# Editing a nanobody against a cyclic diguanosine monophosphate-binding protein

The target is a cyclic diguanosine monophosphate-binding protein from Gammaproteobacteria.

Target sequence: MSEHRHFTRIEFDADTRISQGEDVWSVELIDISLNGVLFKQPENWLINPGKALFVNIHLSDQNIIKMECQLVHTTEEEVGCQCKHIDLDSITLLKRLVELNVGSEEMLERELSALIQ

Starting nanobody, numbered sequentially along the chain: EVQLVESGGGLVQPGGSLTLSCAASGSTFGINNMAWYRQAPGKKRELVAGIGSSGNAIYMDSVKGRFTISRDNAKNSVYLQMNSLRAEDTAVYYCAAVKGMLRIPNFEYDYWGQGTLVTVSS

The predicted pose of the binder on its target:
């Protein structure tokens, strides 16, 4: 139910693109966690809220965090998404990102266990 | 459509080493995430190590530093190098694979091998 309250959020700025079908938006990322993302609502934001949103966060040309997300929260200014599917390459990139920004390795291990097992 | 075949299990003394292999065949397009699981008698099947298509790996804590997962994408194969084996590593080891991304929480793999037995005993 609400294990999402256990995921540490970090503020992070990276080239972030959201897609649904053939539509693509470049967005301003607000924060990221092991379980989801928050971003500013872009212009011309017209989505089907019942369908998956694909999130690509470009850390570099070769390091892209890829998430399949479901919309969970929308305001005039912000969109929050929960990650429903992720690949192992993206988990390792995200884990490293969170480790660099969080001082507690013990907390991160609990968060990873909630995702993995 | 996808068949996973493990090999390399056997009897080994504590402190010994084994290499497990898993070959995938059939409709292997899109197998991006592979893993080794194990199940000891009377216990739940548990993730040992997982690996993505780019070779990034995750490990359960009890095997970190002792086990190494690797893959050869050209051969559609995944390997588990097990060093410094202990009695508690005794289990049936299963190869698992999924096309595309893993569901979270609680990873869900679609394809499983038959398992290979590893026994660590004096």
């Amino acid at each position: 139910m609400s294990e999402h309250r256990h995921f540490t959020r970090i503020e992070f700025d990276a080239d972030t693109r959201i897609s649904q079908g053939e539509d693509v938006w470049s967005v301003e990322l607000i924060d990221i966690s092991l379980n989801g993302v928050l971003f500013k609502q872009p212009e011309n934001w017209l989505i089907n809220p019942g369908k998956a949103l694909f999130v690509n966060i470009h850390l570099s040309d070769q390091n892209i965090i890829k998430m399949e997300c479901q919309l969970v929260h929308t305001t005039e200014e912000e969109v929050g998404c929960q990650c429903k599917h992720i690949d192992l390459d993206s988990i390792t990139l995200l884990k490293r990102l969170v480790e660099l920004n969080v001082g507690s390795e013990e907390m991160l291990e609990r968060e990873l266990s909630a995702l993995i097992q | 459509e996808v068949q996973l075949v493990e090999s390399g299990g056997g009897l080994v003394q504590p402190g010994g080493s084994l290499t497990l292999s898993c070959a995938a065949s059939g409709s292997t397009f899109g197998i991006n995430n592979m893993a080794w699981y194990r199940q000891a008698p009377g216990k739940k099947r548990e993730l040992v190590a997982g690996i993505g298509s780019s070779g990034n790996a995750i490990y359960m804590d009890s095997v970190k530093g002792r086990f190494t997962i690797s893959r050869d994408n050209a051969k559609n194969s995944v390997y588990l190098q097990m060093n410094s084996l202990r009695a508690e590593d005794t289990a049936v080891y299963y190869c698992a694979a999924v096309k595309g991304m893993l569901r979270i929480p609680n990873f869900e793999y679609d394809y499983w091998g038959q398992g290979t037995l590893v026994t660590v005993s004096s």

All structures and binding changes described here are computational predictions, not laboratory observations.

## 1. G52H

The first mutant puts histidine in place of Gly52, a residue in the binder's CDR2 loop that grazes the target's Leu88 and Asp89. The edit is predicted to be very harmful. The model can no longer place the nanobody reliably, probably because a ring does not fit where glycine had only a hydrogen.

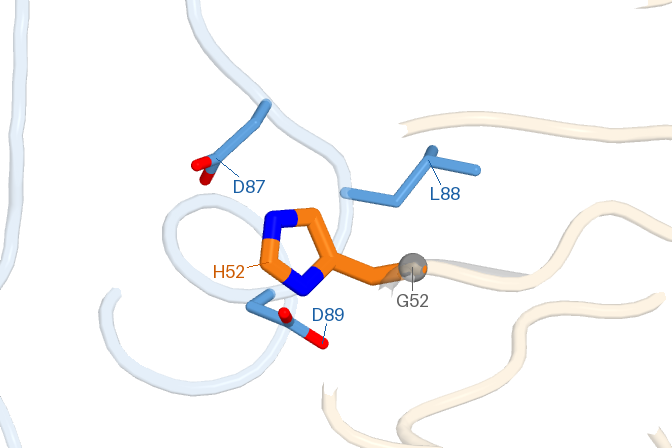
G52H is laid onto the parent's pose near target Asp87, Leu88 and Asp89, with the old residue gray, the new one orange and the target blue. In every panel, a dashed line is a polar contact in that particular model; the text goes by what most predictions agree on, which may be fewer bonds.

## 2. G50W

Gly50, also in CDR2, lies just within reach of target Leu88 and becomes tryptophan. By the model, this mutant is far less likely to bind. No dependable complex emerges, which suggests that the large indole takes up space the target needs.

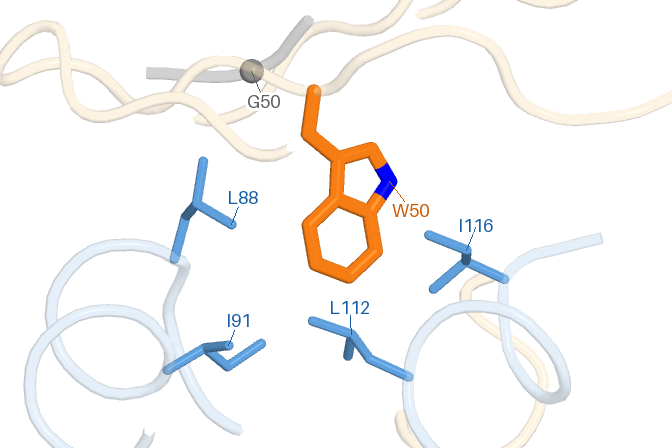
G50W is shown with target Leu88, Ile91, Leu112 and Ile116.

## 3. R103W

In the binder's CDR3, Arg103 rests against target His85. Exchanging it for tryptophan is predicted to do severe harm. The binding arrangement becomes uncertain, leaving no new contacts to interpret. A flexible arginine may follow the surface of the target's strand in a way that a rigid ring system cannot.

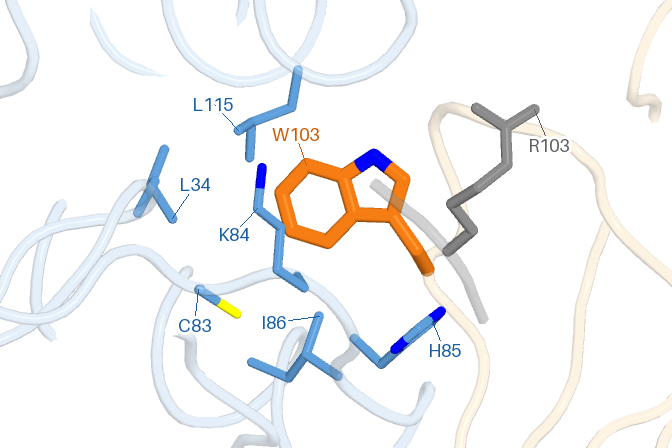
R103W appears beside the target stretch from Cys83 to Ile86.

## 4. N33K

Lysine replaces Asn33 of CDR1, which packs against target Asp87 and Leu88 and hydrogen-bonds to the Leu88 backbone. Binding becomes much less likely in the model, which finds no convincing way to seat the nanobody. Although a positive charge could pair with the nearby aspartate, lysine may simply be too long for a site so close to the target's backbone.

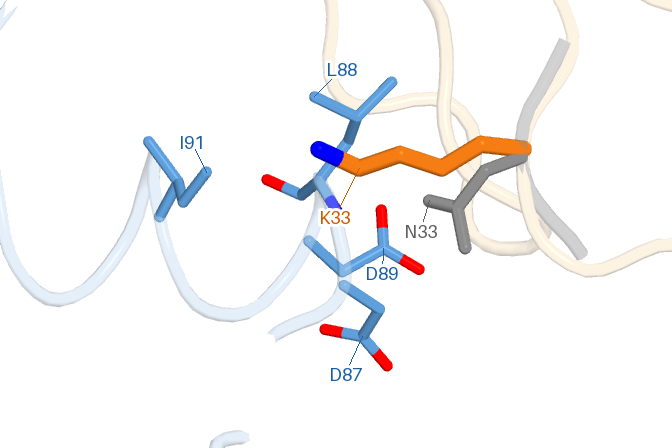
N33K is overlaid on the parent's pose, with target Asp87, Leu88, Asp89 and Ile91.

## 5. I58L

Ile58 in CDR2 leans on target Leu88, and this mutant swaps it for its isomer, leucine. The edit is predicted to be helpful, and it enters the parent sequence.

Leu58 packs against target Lys95 instead, while the binder's Phe107 loses its contact with target Ile91. Moving the branch one carbon outward may let the side chain lie more comfortably along the helix, near the hydrocarbon part of the lysine.

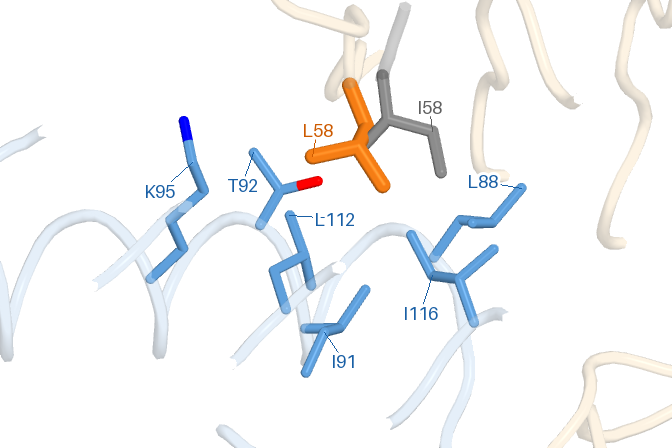
I58L is drawn among target Leu88, Ile91, Thr92 and Lys95.

## 6. N33F

The binder's Asn33, with its packing on target Asp87 and Leu88 and its bond to the Leu88 backbone, now becomes phenylalanine. The model makes this mutant far less likely to bind than the parent sequence, and gives no trustworthy complex. As with lysine, size is a plausible cause, and the phenyl ring also cannot replace the hydrogen bond.

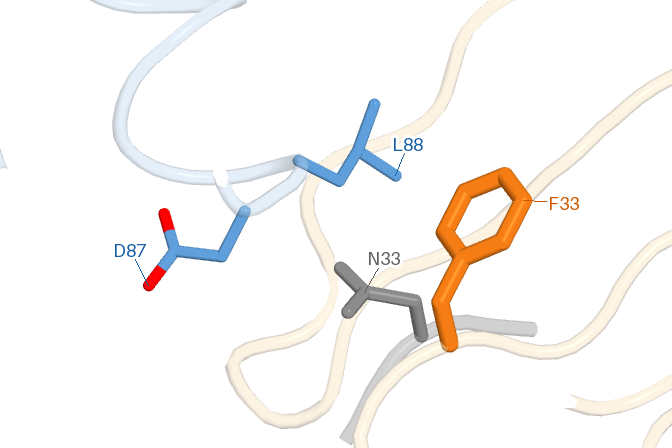
N33F is shown next to target Asp87 and Leu88.

## 7. N33D

Aspartate is next at Asn33, the CDR1 residue that sits against target Asp87 and Leu88. This edit is predicted to help, so the parent sequence now carries N33D and I58L.

Asp33 keeps both the packing and the bond to the Leu88 backbone, probably because it has nearly the shape of asparagine. Elsewhere, binder Asn56 loses a backbone hydrogen bond to target Asp89, and binder Asp61 stops packing against target Glu109. Separating those last two acids could be favorable, but the contacts do not clearly explain the gain.

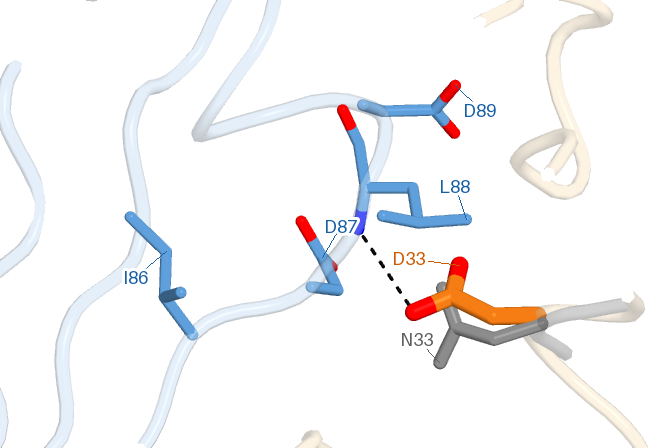
N33D appears with target Ile86, Asp87, Leu88 and Asp89.

## 8. S54N

Ser54 of CDR2 hydrogen-bonds to target Asp89 through both backbone and side chain. Changing it to asparagine is predicted to be harmless but no real help, and the parent sequence keeps serine.

Asn54 makes the same bonds and also packs against Asp89. Binder Asn56 regains its backbone bond to that aspartate, while binder Arg103 leaves target His85. Either small hydrogen-bond donor seems to serve here.

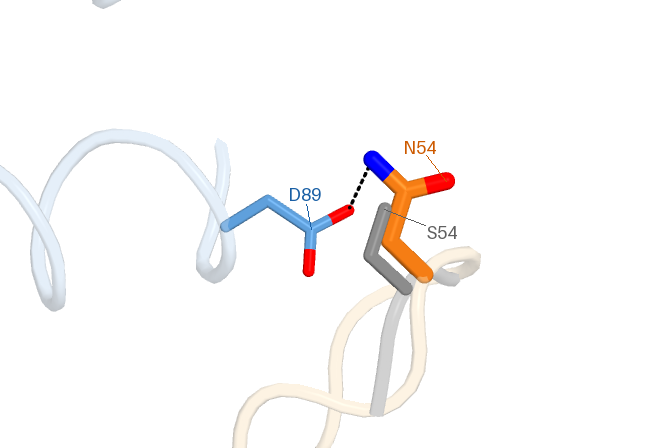
S54N is shown beside target Asp89.

## 9. L102H

Histidine replaces Leu102 of CDR3, which pairs backbone to backbone with target Ile86 and lays its side chain on target Leu88. The mutant is less likely to bind, by the model.

His102 keeps the backbone bond but loses the Leu88 packing. New contacts elsewhere, including a hydrogen bond from binder Asn32 to target Asp87, apparently do not make up for losing the hydrophobic fit between leucines.

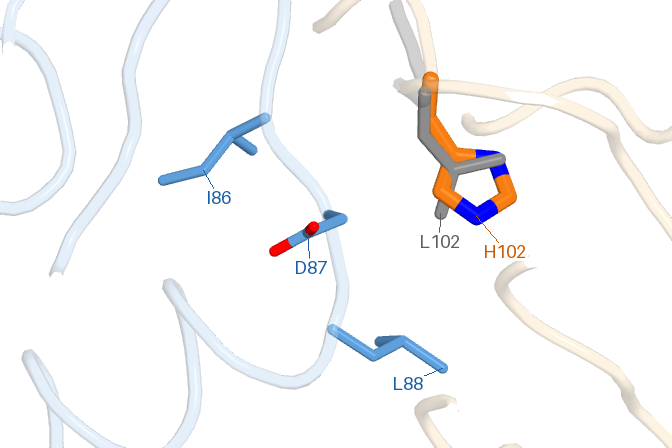
L102H is drawn with target Ile86, Asp87 and Leu88.

## 10. M101G

Met101 in CDR3 stretches across target Lys66, Met67, His85 and Ile86, and glycine removes its side chain altogether. The predicted effect is harmful.

Gly101 only brushes the target. Further along the loop, Phe107 changes partners, and Pro105 and Asn106 lose their contacts with target Leu115. Methionine probably both covers the target's strands and steadies CDR3, which glycine would leave more flexible.

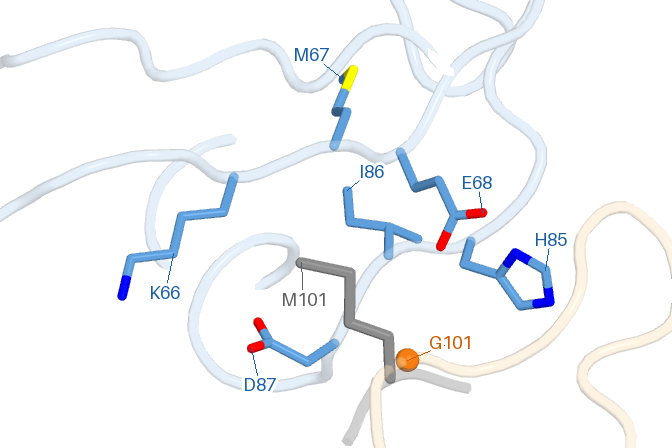
M101G appears opposite target Lys66 to Glu68 and His85 to Asp87.

## 11. N106T

This mutant puts threonine at Asn106, a CDR3 residue whose backbone hydrogen-bonds to that of target Leu115. According to the model, binding becomes less likely.

Thr106 has no consistent contact with the target, and its neighbors Ile104 and Pro105 come off Leu115. Binder Phe107 trades target Leu88 for Ile91 and Leu115. Threonine branches close to the main chain and may change the loop's shape, which is how a side-chain edit can cost a backbone bond.

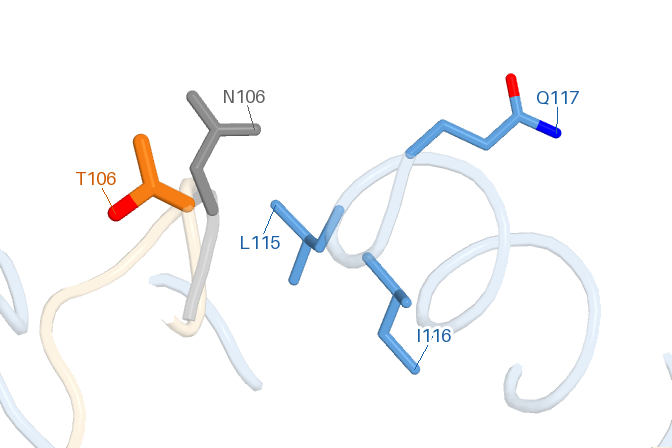
N106T is shown with target Leu115, Ile116 and Gln117.

## 12. Y109W

Tyr109 of CDR3, in only glancing contact with target Leu88, becomes tryptophan. The model predicts a helpful edit, and Y109W joins N33D and I58L in the parent sequence.

Trp109 also hardly touches Leu88, so direct contact does not explain the result. Binder Phe107 regains target Ile91, while binder Ser53 loses its side-chain bond to target Asp89. The larger ring might act indirectly by supporting CDR3.

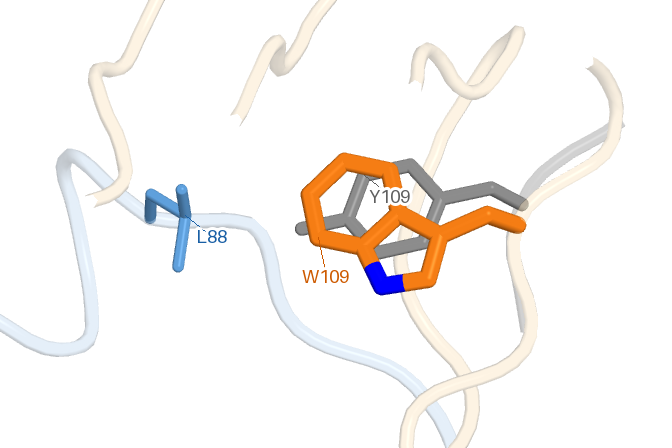
Y109W is drawn near target Leu88.

## 13. L102Q

Glutamine now takes the place of binder Leu102, which still bonds to the backbone of target Ile86 and packs against Leu88. This is predicted to be harmful.

As with histidine, the backbone bond survives and the Leu88 contact disappears. Binder Ser53 recovers its bond to target Asp89, and binder Leu58 reaches target Leu112. With both polar replacements losing the same contact, the position appears to need a hydrophobic side chain.

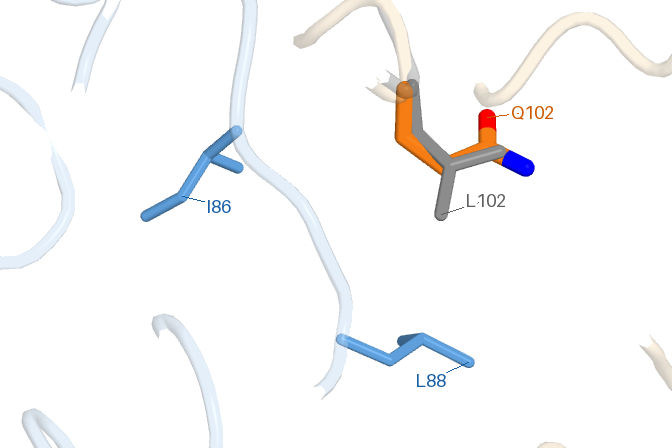
L102Q appears with target Ile86 and Leu88.

## 14. P105F

Pro105 in CDR3 sits against target Leu115. With phenylalanine there, the nanobody is less likely to bind, by the model.

Phe105 keeps Leu115 and adds target Phe7. However, binder Phe107 loses its backbone bond to target Ile116, and binder Met101 slips off target Met67. Proline's restraint on the loop may be worth more than the added aromatic contact.

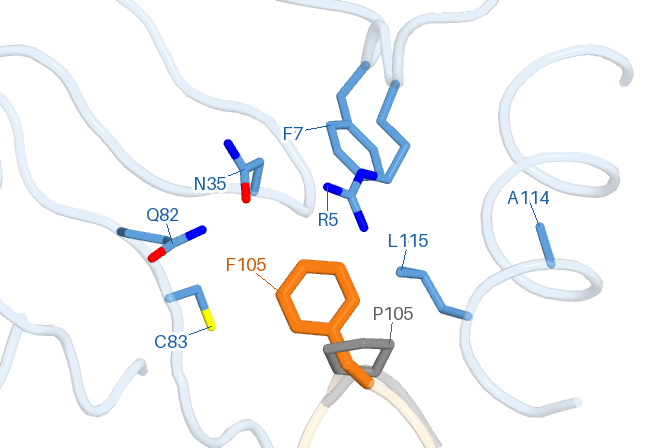
P105F is shown among target residues including Arg5, Phe7, Ala114 and Leu115.

## 15. I104W

Tryptophan replaces Ile104 of CDR3, which nestles among target Cys83, Lys84, Ile86 and Leu115 and pairs with the Lys84 backbone. The edit is predicted to be strongly harmful.

Trp104 retains those contacts, reaches target Leu34 and Ile91, and hydrogen-bonds to the Leu34 backbone. Yet binder Asn106 loses its backbone bond to Leu115, and Met60 in the binder's framework leaves target Ile116. The bulky ring seems to fit only by displacing the neighboring part of the interface.

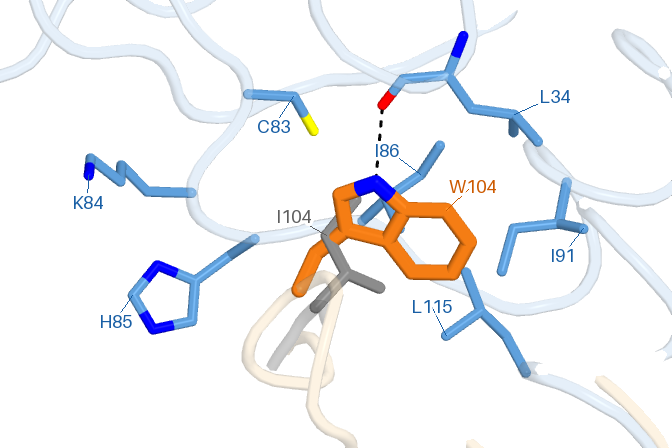
I104W is drawn with target Leu34, Cys83 to Ile86, Ile91 and Leu115.

## 16. L58H

In the current parent sequence, Leu58 of CDR2 only skims target Leu88, Lys95 and Ile116. Turning it into histidine makes binding less likely in the model.

His58 packs against target Leu88, Ile91 and Thr92, and hydrogen-bonds to Thr92 and the Leu88 backbone. Meanwhile, target Ile116 loses both its packing with binder Met60 and its backbone bond with binder Phe107. Those losses, perhaps with the cost of burying a polar ring, may outweigh the new bonds.

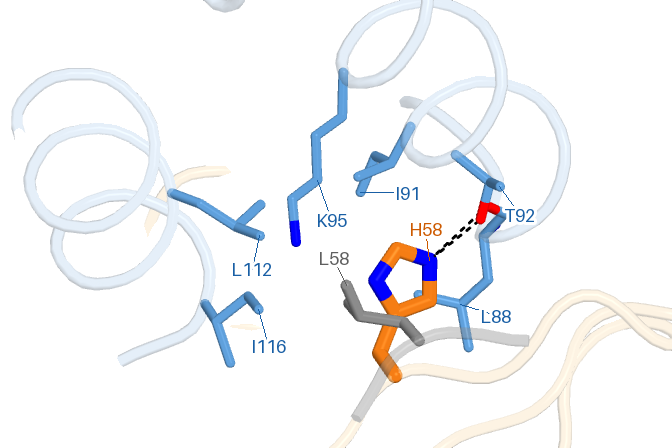
L58H appears with target Leu88, Ile91, Thr92, Lys95 and Ile116.

## 17. I104L

Binder Ile104, in contact with target Cys83, Lys84, Ile86 and Leu115, becomes leucine. By the model, this mutant is far less likely to bind.

Leu104 holds on to the strand but no longer reaches Leu115. As with tryptophan, binder Asn106 loses its bond to Leu115 and binder Met60 comes off target Ile116. Since leucine and isoleucine are the same size, the site probably selects for shape.

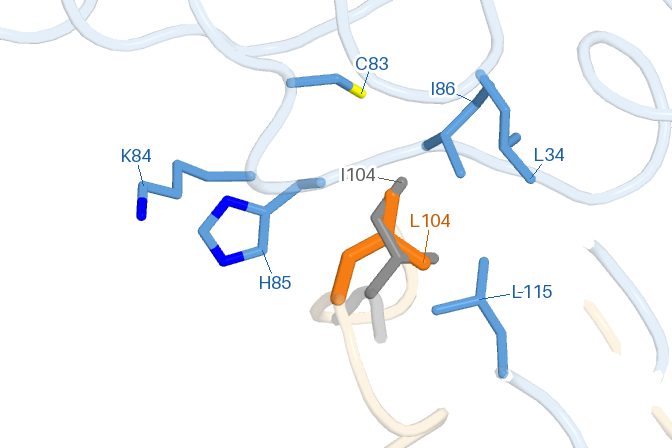
I104L is shown with target Leu34, Cys83 to Ile86 and Leu115.

## What the target wants from a binder

The best design is mutant 12, which carries N33D, I58L and Y109W. It is predicted to be far more likely to bind than the starting nanobody, and its interface is modelled with confidence.

Final sequence: EVQLVESGGGLVQPGGSLTLSCAASGSTFGINDMAWYRQAPGKKRELVAGIGSSGNALYMDSVKGRFTISRDNAKNSVYLQMNSLRAEDTAVYYCAAVKGMLRIPNFEWDYWGQGTLVTVSS

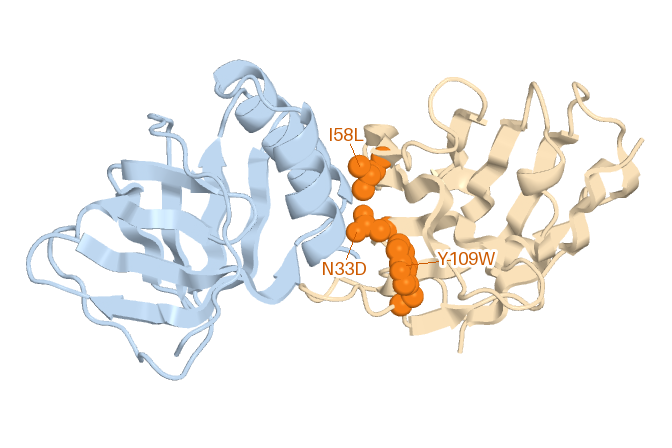
The final complex shows the target in pale blue and the binder in pale orange, with the side chains changed by N33D, I58L and Y109W as orange spheres.

The predictions favor a CDR3 whose backbone pairs with target Lys84 and Ile86 on the strand and with Leu115 and Ile116 near the chain's end. Within that loop, they prefer a long methionine at 101, a hydrophobic leucine at 102, arginine over tryptophan at 103 and, emphatically, isoleucine at 104. Pro105 and Asn106 appear to preserve the loop's shape, while Phe107 covers target Leu88, Ile91 and Ile116. Tryptophan is preferred to tyrosine at binder position 109, despite little direct contact.

Around the target helix that begins at Leu88, the model favors a short polar side chain at binder position 33, with aspartate the best tried, and leucine at 58. Small hydrogen-bonding residues at binder positions 53, 54 and 56 engage target Asp89.

The predictions argue against bulk at binder positions 33, 50 and 52, polar residues at 102, and edits that gain local contacts while loosening the hold on target Leu115 and Ile116.